# Side-chain substitutions in a nanobody against a hotdog fold thioesterase

The starting design is a nanobody (VHH) modelled against exposed strands and neighboring loops of a hotdog fold thioesterase from Actinomycetes. Every structure and outcome here is computed, and none rests on a binding measurement.

Target sequence, possibly one domain of the protein: MNLPDIAGLPAELGITDLYAEPGLARASLTVAPKHLAPIGRLHAGTSVTLADTVCGYGCLASLPDGATGFATSTITSHHVSTAEVGDSLAVEARLVHGGRTTQLWEAGVHRTSDGKLVTTVRVLQQLLYPR

Starting nanobody: QVQLQESGGGLVQAGSSLRLACAATGSISTLSSMGWYRQAPGKQRGMVAIIFRYGWEKYADSVKGRFTISRDNAKNTVYLQMNSLKPEDTATYYCHADFYDSSDDGAKQYDYWGQGTQVTVSS

Structure prediction before any mutation:
């Protein structure tokens, strides 16, 4: 399956190293000032957007026959540490459950400077079919 | 209460190979990542290689093609195969493991560092 080029919000964030195959997906992000909350810590939304994007590409790579896309219905995240400007974030995502009408994905976001987990995410997608 | 036990360091000539091992023991929860970091005198500790929960491996540019990280989940052990060693690889090598536990008490993160093992590469 041909995956769409990165565009929109993921492109504005600077997501790189995107790779997806059935059941697995991953990407990277180098933390820059634009990714911070006003108080100078990594914005929780940066981590969520990174993980959600990767889960979405994983979902596209894992579509059953007849499905043409998806809509995200739920994102749940837990934020357990932060990252600094210059850190590399690595996200790795795995398909937890793949059905005809839904997919459930989980992802971990790590900073590579010391390997610590920054955020965990679960994403539920509803699969779209032509009328 | 996880302990990391490193082994495999030593003094070798340039061009030689070494294999480092790091075994995790104790109350193991869900592993998020394991990896190797190194610190030479006067420098900051830097990433060498990481293996993530689902098998993605990342390497520092300076070691790509020469070093290989691997994991034996049955033994909770991570290895670093170091080939074509250079004097610039001389450093103390530290194992790091990160664990995540989302139990009834909420999300808990634990990370651990080994004591370090010396790798010295002579010309």
């Amino acid at each position: 399956m041909n995956l769409p080029d990165i565009a929109g919000l993921p492109a504005e964030l600077g997501i790189t190293d995107l790779y997806a195959e059935p059941g697995l997906a991953r990407a990277s992000l180098t933390v820059a000032p634009k990714h911070l909350a006003p108080i100078g810590r990594l914005h929780a939304g940066t981590s969520v957007t990174l993980a959600d994007t990767v889960c979405g590409y994983g979902c596209l790579a894992s579509l059953p026959d007849g499905a043409t896309g998806f809509a995200t219905s739920t994102i749940t995240s837990h934020h357990v540490s932060t990252a600094e400007v210059g850190d590399s974030l690595a996200v790795e995502a795995r398909l937890v459950h793949g059905g005809r009408t839904t997919q459930l994905w989980e992802a971990g976001v790590h900073r590579t400077s010391d390997g610590k987990l920054v955020t965990t995410v679960r994403v539920l997608q509803q699969l779209l079919y032509p009328r | 209460q996880v302990q990391l036990q490193e082994s495999g360091g030593g003094l070798v000539q340039a061009g030689s190979s070494l294999r480092l091992a790091c075994a995790a023991t104790g109350s193991i929860s869900t592993l998020s990542s394991m990896g190797w970091y190194r610190q030479a005198p006067g420098k900051q500790r830097g990433m060498v290689a990481i293996i993530f929960r689902y098998g993605w491996e990342k390497y520092a540019d300076s070691v790509k093609g020469r070093f290989t990280i691997s994991r034996d989940n049955a033994k909770n052990t991570v290895y670093l195969q170091m080939n074509s060693l250079k004097p610039e690889d001389t450093a103390t090598y530290y194992c790091h493991a990160d664990f995540y536990d989302s139990s009834d008490d909420g999300a808990k993160q634990y990370d651990y560092w080994g004591q370090g093992t010396q790798v010295t590469v002579s010309s």

Residues are numbered sequentially along each chain, without an antibody numbering scheme. The nanobody's CDR2 lies along the target strand carrying A90 and E92. Its CDR1, CDR3 and framework residues Y37 and W113 gather around target residues H110 to L117, and CDR3 also reaches H78, V80 and T120. Each substitution is made in the working design, the best one so far, and compared with it.

## D98->Q

What happens when the nanobody takes D98->Q in CDR3? The design is strongly disfavored by the calculation. D98 rests against target K116 and hydrogen-bonds to the backbone of L117, while the glutamine variant has no reliable placement on the target. A longer polar side chain may fit this spot poorly, though the cause is uncertain. D98 stays.

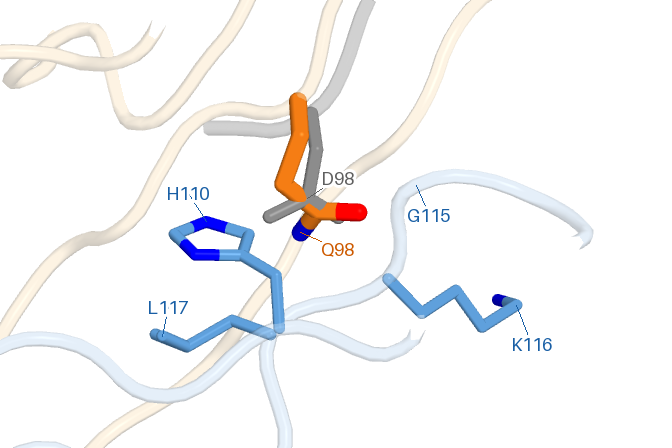
D98->Q near target H110, G115, K116 and L117, with the old side chain gray, the new one orange and target residues blue. Only one of the repeated predictions is pictured each time, with dashes for its possible hydrogen bonds; only those that persist from model to model count as bonds in the text.

## F52->M

How does F52->M in CDR2 fare? It is far inferior by the score. F52 lies against target A90 and H110, and with methionine the complex cannot be modelled with confidence. Both side chains are hydrophobic, so the flat, rigid ring is probably what suits this patch. The working design keeps F52.

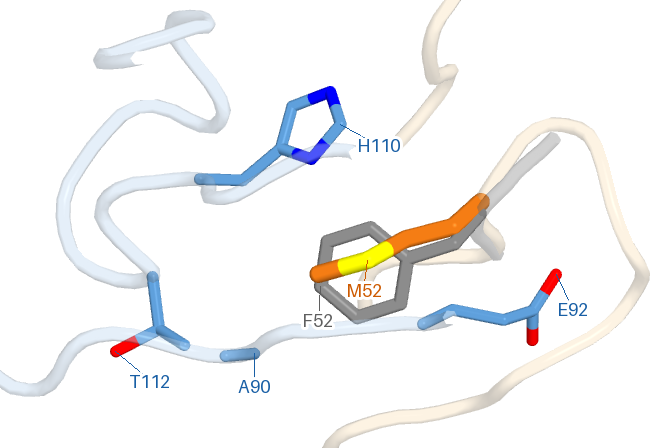
F52->M beside target A90, E92, H110 and T112.

## Y100->R

What does Y100->R do in CDR3? The calculation disfavors it heavily. Y100 covers target V80, L117 and T120, a largely nonpolar surface, and the arginine variant yields no dependable pose. A flexible, charged side chain is plausibly a poor cover for that surface, and Y100 remains.

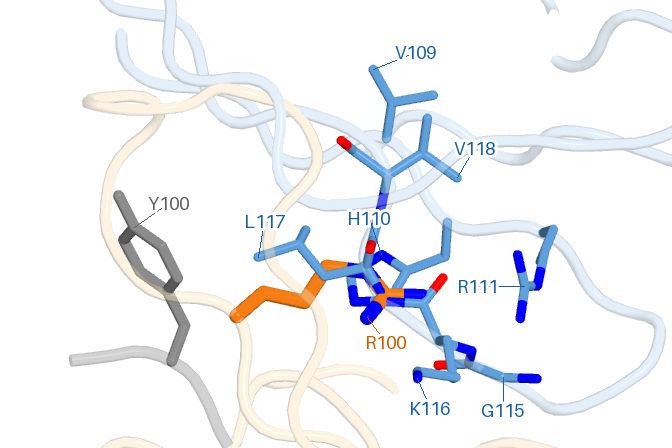
Y100->R laid onto the earlier design's pose, near target H110, G115, K116 and L117.

## Y54->H

Where does Y54->H in CDR2 leave the design? It ends up far inferior by the score. Y54 leans on target E92, R94 and E106, hydrogen-bonds to E106, and bonds to E92 through its backbone. With histidine, the binding arrangement is uncertain. The smaller, more polar ring may be unable to span the same side chains, and tyrosine is retained.

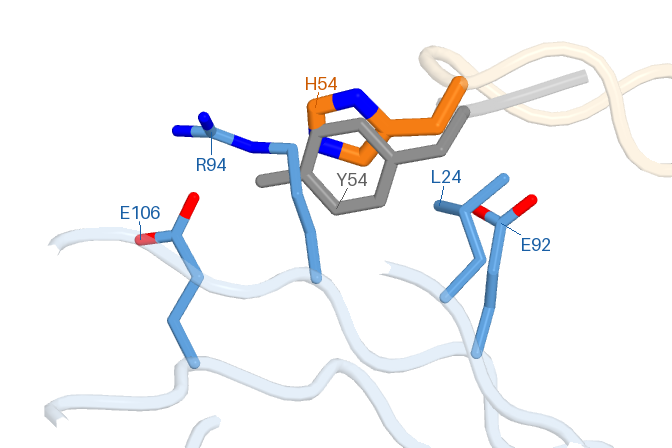
Y54->H laid onto the earlier design's pose, with target L24, E92, R94 and E106.

## H96->F

What comes of H96->F at the base of CDR3? This design is sharply disfavored by the calculation. H96 hydrogen-bonds to the backbone of target D114 and sits against G115, whereas the variant finds no trustworthy position. Phenylalanine is larger and has no ring nitrogen to form that bond, and either difference could matter. H96 stays.

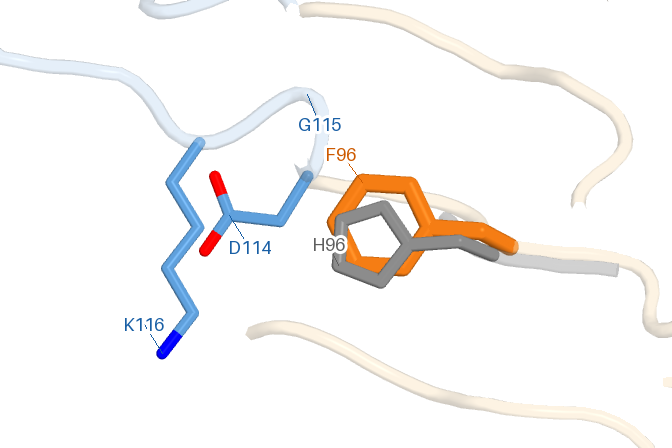
H96->F next to target D114, G115 and K116.

## F52->L

How does the CDR2 substitution F52->L compare? It is inferior by the score, though less severely than methionine. L52 keeps the contact with target H110 but touches E92 in place of A90. Elsewhere, nanobody Q109 gains contact with target K116, while Y37 loses its hydrogen bond to the T112 backbone and H96 comes away from G115.

Both replacements suggest that hydrophobicity alone is insufficient here, and that the ring helps seat the surrounding interface. F52 is kept.

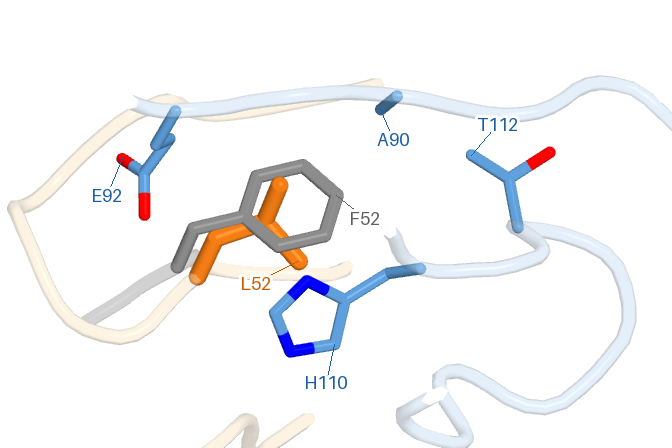
F52->L among target A90, E92, H110 and T112.

## W56->V

What is the effect of W56->V in CDR2? The calculation disfavors it by a wide margin. W56 spreads across target R26, A27, A90, V91 and E92, and its backbone hydrogen-bonds to E92. The valine variant cannot be placed reliably, probably because so small a side chain cannot bridge the strands as the indole does. W56 remains.

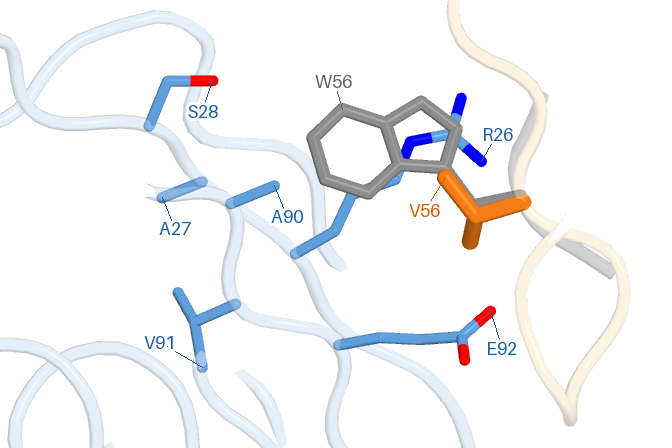
W56->V laid onto the earlier design's pose, over target R26, A27, S28, A90, V91 and E92.

## R53->W

How does the design respond to R53->W in CDR2? It is far inferior by the score. R53 contributes a backbone hydrogen bond to target E92, which tryptophan could in principle also make, yet no credible pose emerges. The contacts do not explain this, although added bulk or the loss of positive charge near an acidic surface might. Arginine stays.

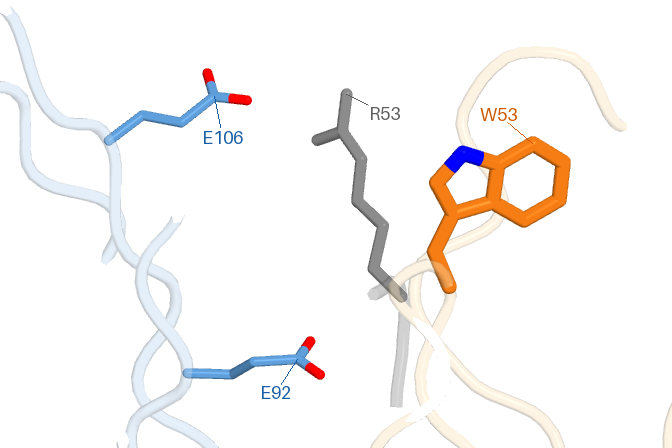
R53->W laid onto the earlier design's pose, near target E92 and E106.

## Y54->R

What follows from Y54->R in CDR2? The design is strongly disfavored by the calculation. Arginine could pair with target E92 or E106, but tyrosine's contacts with them and with R94 give way to an uncertain complex. As with histidine, losing the broad ring may be the trouble, and positive R94 may also repel the newcomer. Y54 is kept.

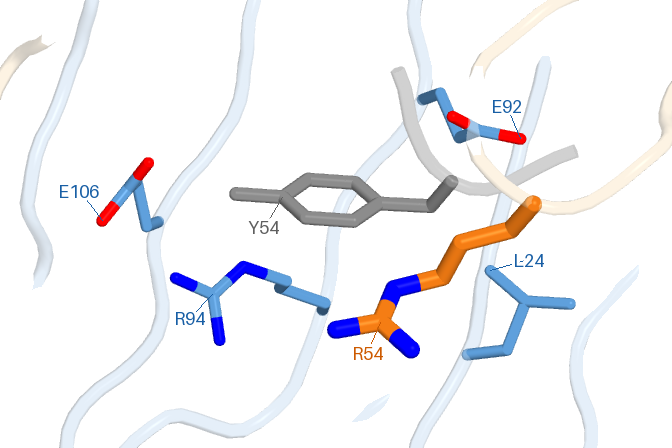
Y54->R beside target L24, E92, R94 and E106.

## Y54->S

And how does Y54->S do at the same CDR2 position? By the score it is far inferior. Serine keeps a hydroxyl but is probably too short to reach target E106 or cover E92 and R94 as tyrosine does. The variant has no dependable pose, so the working design is unchanged.

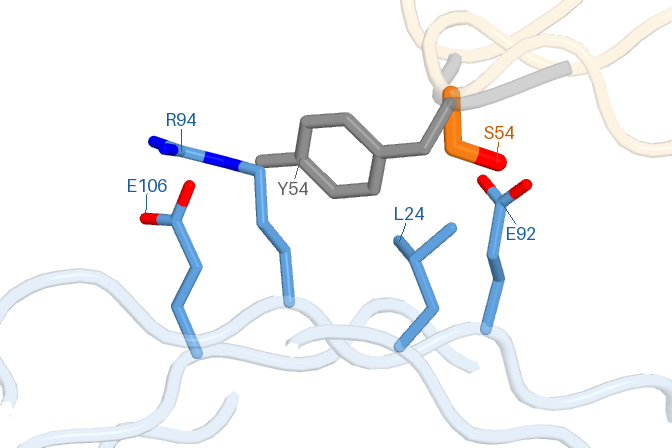
Y54->S laid onto the earlier design's pose, with target L24, E92, R94 and E106.

## Q109->W

What does the calculation make of Q109->W in CDR3? It disfavors the design heavily. Q109 touches target V80, and with tryptophan the nanobody's placement becomes unreliable. A nonpolar neighbor does not guarantee room for an indole, which may crowd the target or disturb CDR3 itself. Q109 stays.

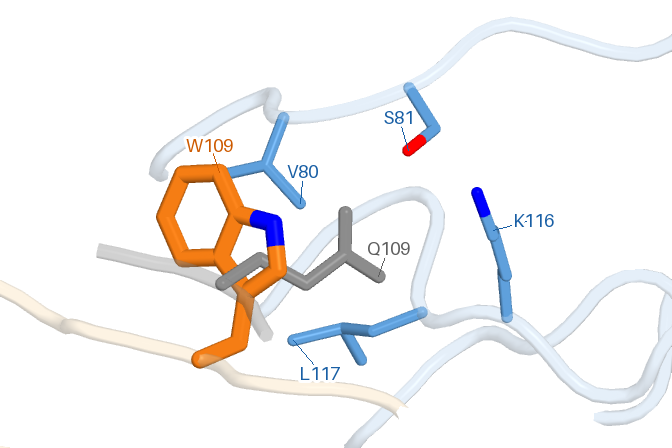
Q109->W near target V80, S81, K116 and L117.

## S33->N

How does S33->N in CDR1 turn out? It is far inferior by the score. S33 hydrogen-bonds to the backbone of target G115, and the asparagine variant gives no convincing complex. Asparagine can also form hydrogen bonds, so its extra size this close to the target backbone is a likely problem. Serine is retained.

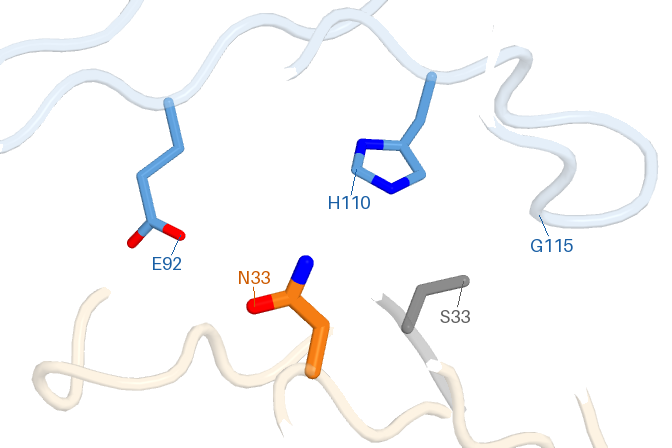
S33->N beside target E92, H110 and G115.

## S32->T

What happens with S32->T in CDR1? The design is favored by the calculation. S32 rests on target H110, while T32 only grazes H110 and L117. Such faint contacts do not explain the gain, though the branched side chain might steady the loop. T32 enters the working design.

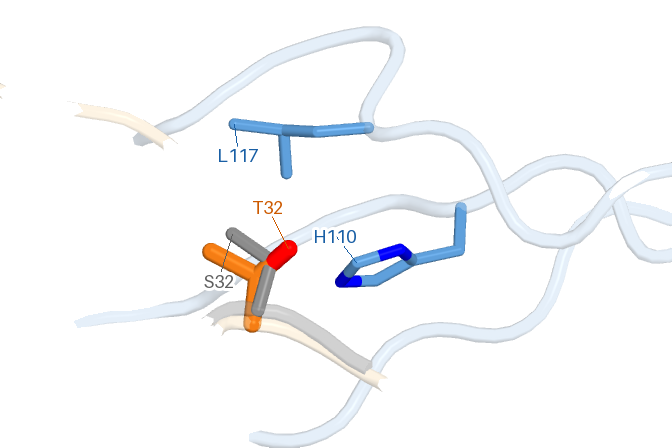
S32->T near target H110 and L117.

## K58->Y

How does K58->Y in CDR2 compare with the working design, now carrying T32? It is superior by the score. K58 hydrogen-bonds to target S28 and lies against A90 and T112, whereas Y58 settles on T112 alone. The bond to S28 thus appears dispensable. A rigid ring may cover T112 better than a flexible, charged chain, and Y58 is carried forward.

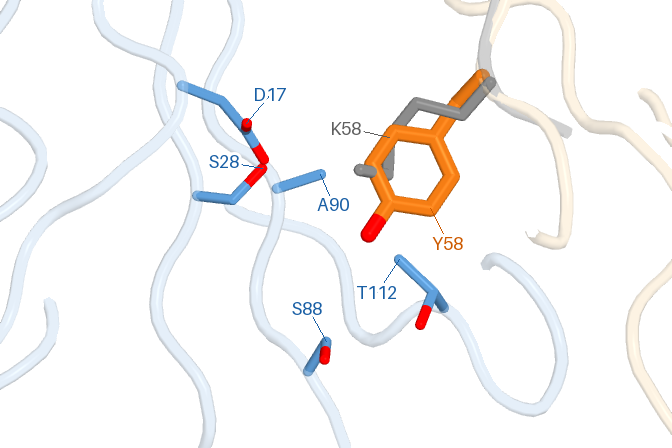
K58->Y among target D17, S28, S88, A90 and T112.

## D98->L

What does D98->L in CDR3 do to the design carrying T32 and Y58? The calculation favors it. Leucine keeps the contact with target K116 and gives up aspartate's hydrogen bond to the L117 backbone.

Other nanobody residues adjust. Y37 bonds to the backbone of target T112 in place of D114, Y54 reaches L24, and H96 meets G115. S33 loses its bond to G115, and the W56 side chain leaves E92.

Leucine may suit the hydrocarbon stem of K116 better than either polar residue. Its result also suggests that lost charge alone does not explain the glutamine outcome, although that design lacked T32 and Y58. L98 joins the working design.

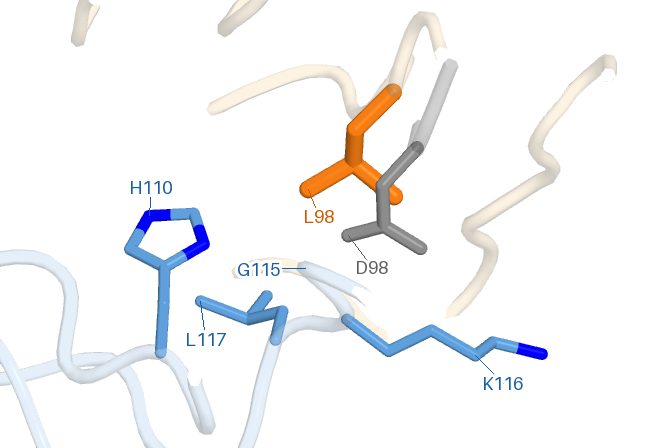
D98->L beside target H110, G115, K116 and L117.

## Y54->P

What is the result of Y54->P in CDR2? It is strongly disfavored by the calculation. In the working design, Y54 lies against target L24, E92 and R94, with a backbone hydrogen bond to E92. The proline variant cannot be positioned with confidence. Like the other replacements it lacks tyrosine's broad ring, and it also removes the backbone NH and restricts the loop, which may compound the loss. Y54 stays.

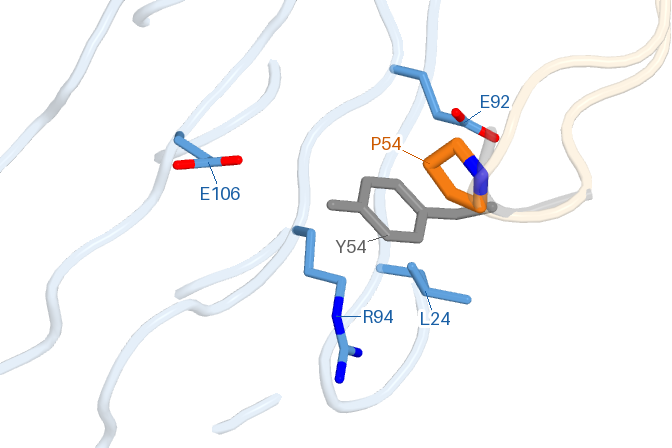
Y54->P laid onto the earlier design's pose, with target L24, E92, R94 and E106.

## The resulting design

The best design combines S32->T, K58->Y and D98->L. It is far superior to the start by the score, and its interface is predicted with confidence.

Final nanobody: QVQLQESGGGLVQAGSSLRLACAATGSISTLTSMGWYRQAPGKQRGMVAIIFRYGWEYYADSVKGRFTISRDNAKNTVYLQMNSLKPEDTATYYCHALFYDSSDDGAKQYDYWGQGTQVTVSS

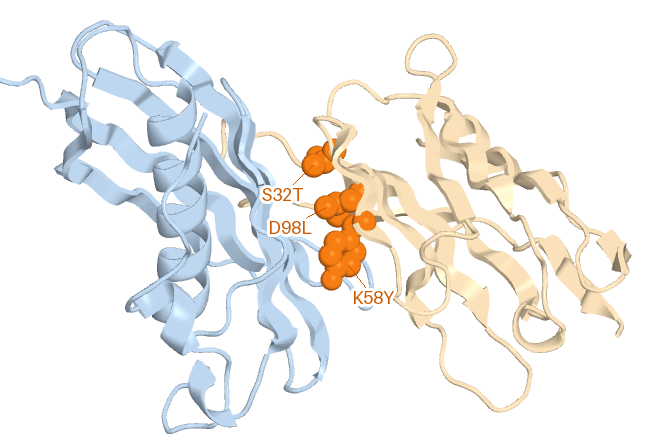
The whole final complex, with the target pale blue, the nanobody pale orange and the side chains that differ from the start as orange spheres.

## What this target wants from a binder

Along the target's strands, the predictions favor an aromatic CDR2: F52 over A90, E92 and H110, Y54 over L24, E92 and R94, W56 across R26, A27, A90 and V91, and Y58 on A90 and T112. The backbone of nanobody residues 53 to 56 hydrogen-bonds to target E92, so this loop's shape is probably worth preserving.

At the target loop from T112 to L117, they favor H96 bonding to the D114 backbone, nonpolar L98 against K116 and aromatic Y100 on L117. Nanobody Q109 now meets K116 and L117, and CDR1 does best with small hydroxyl side chains, T32 and S33. Framework Y37 bonds to the same target loop and CDR3's D105 forms a salt bridge with target R122, though neither is tested by substitution.

The predictions argue against trading the interface aromatics for smaller, flexible or charged residues, against glutamine at 98, and against added bulk at 33, 53, 96 and 109. They can favor giving up a side-chain hydrogen bond, as at 58 and 98, where the new residue still lies against the target.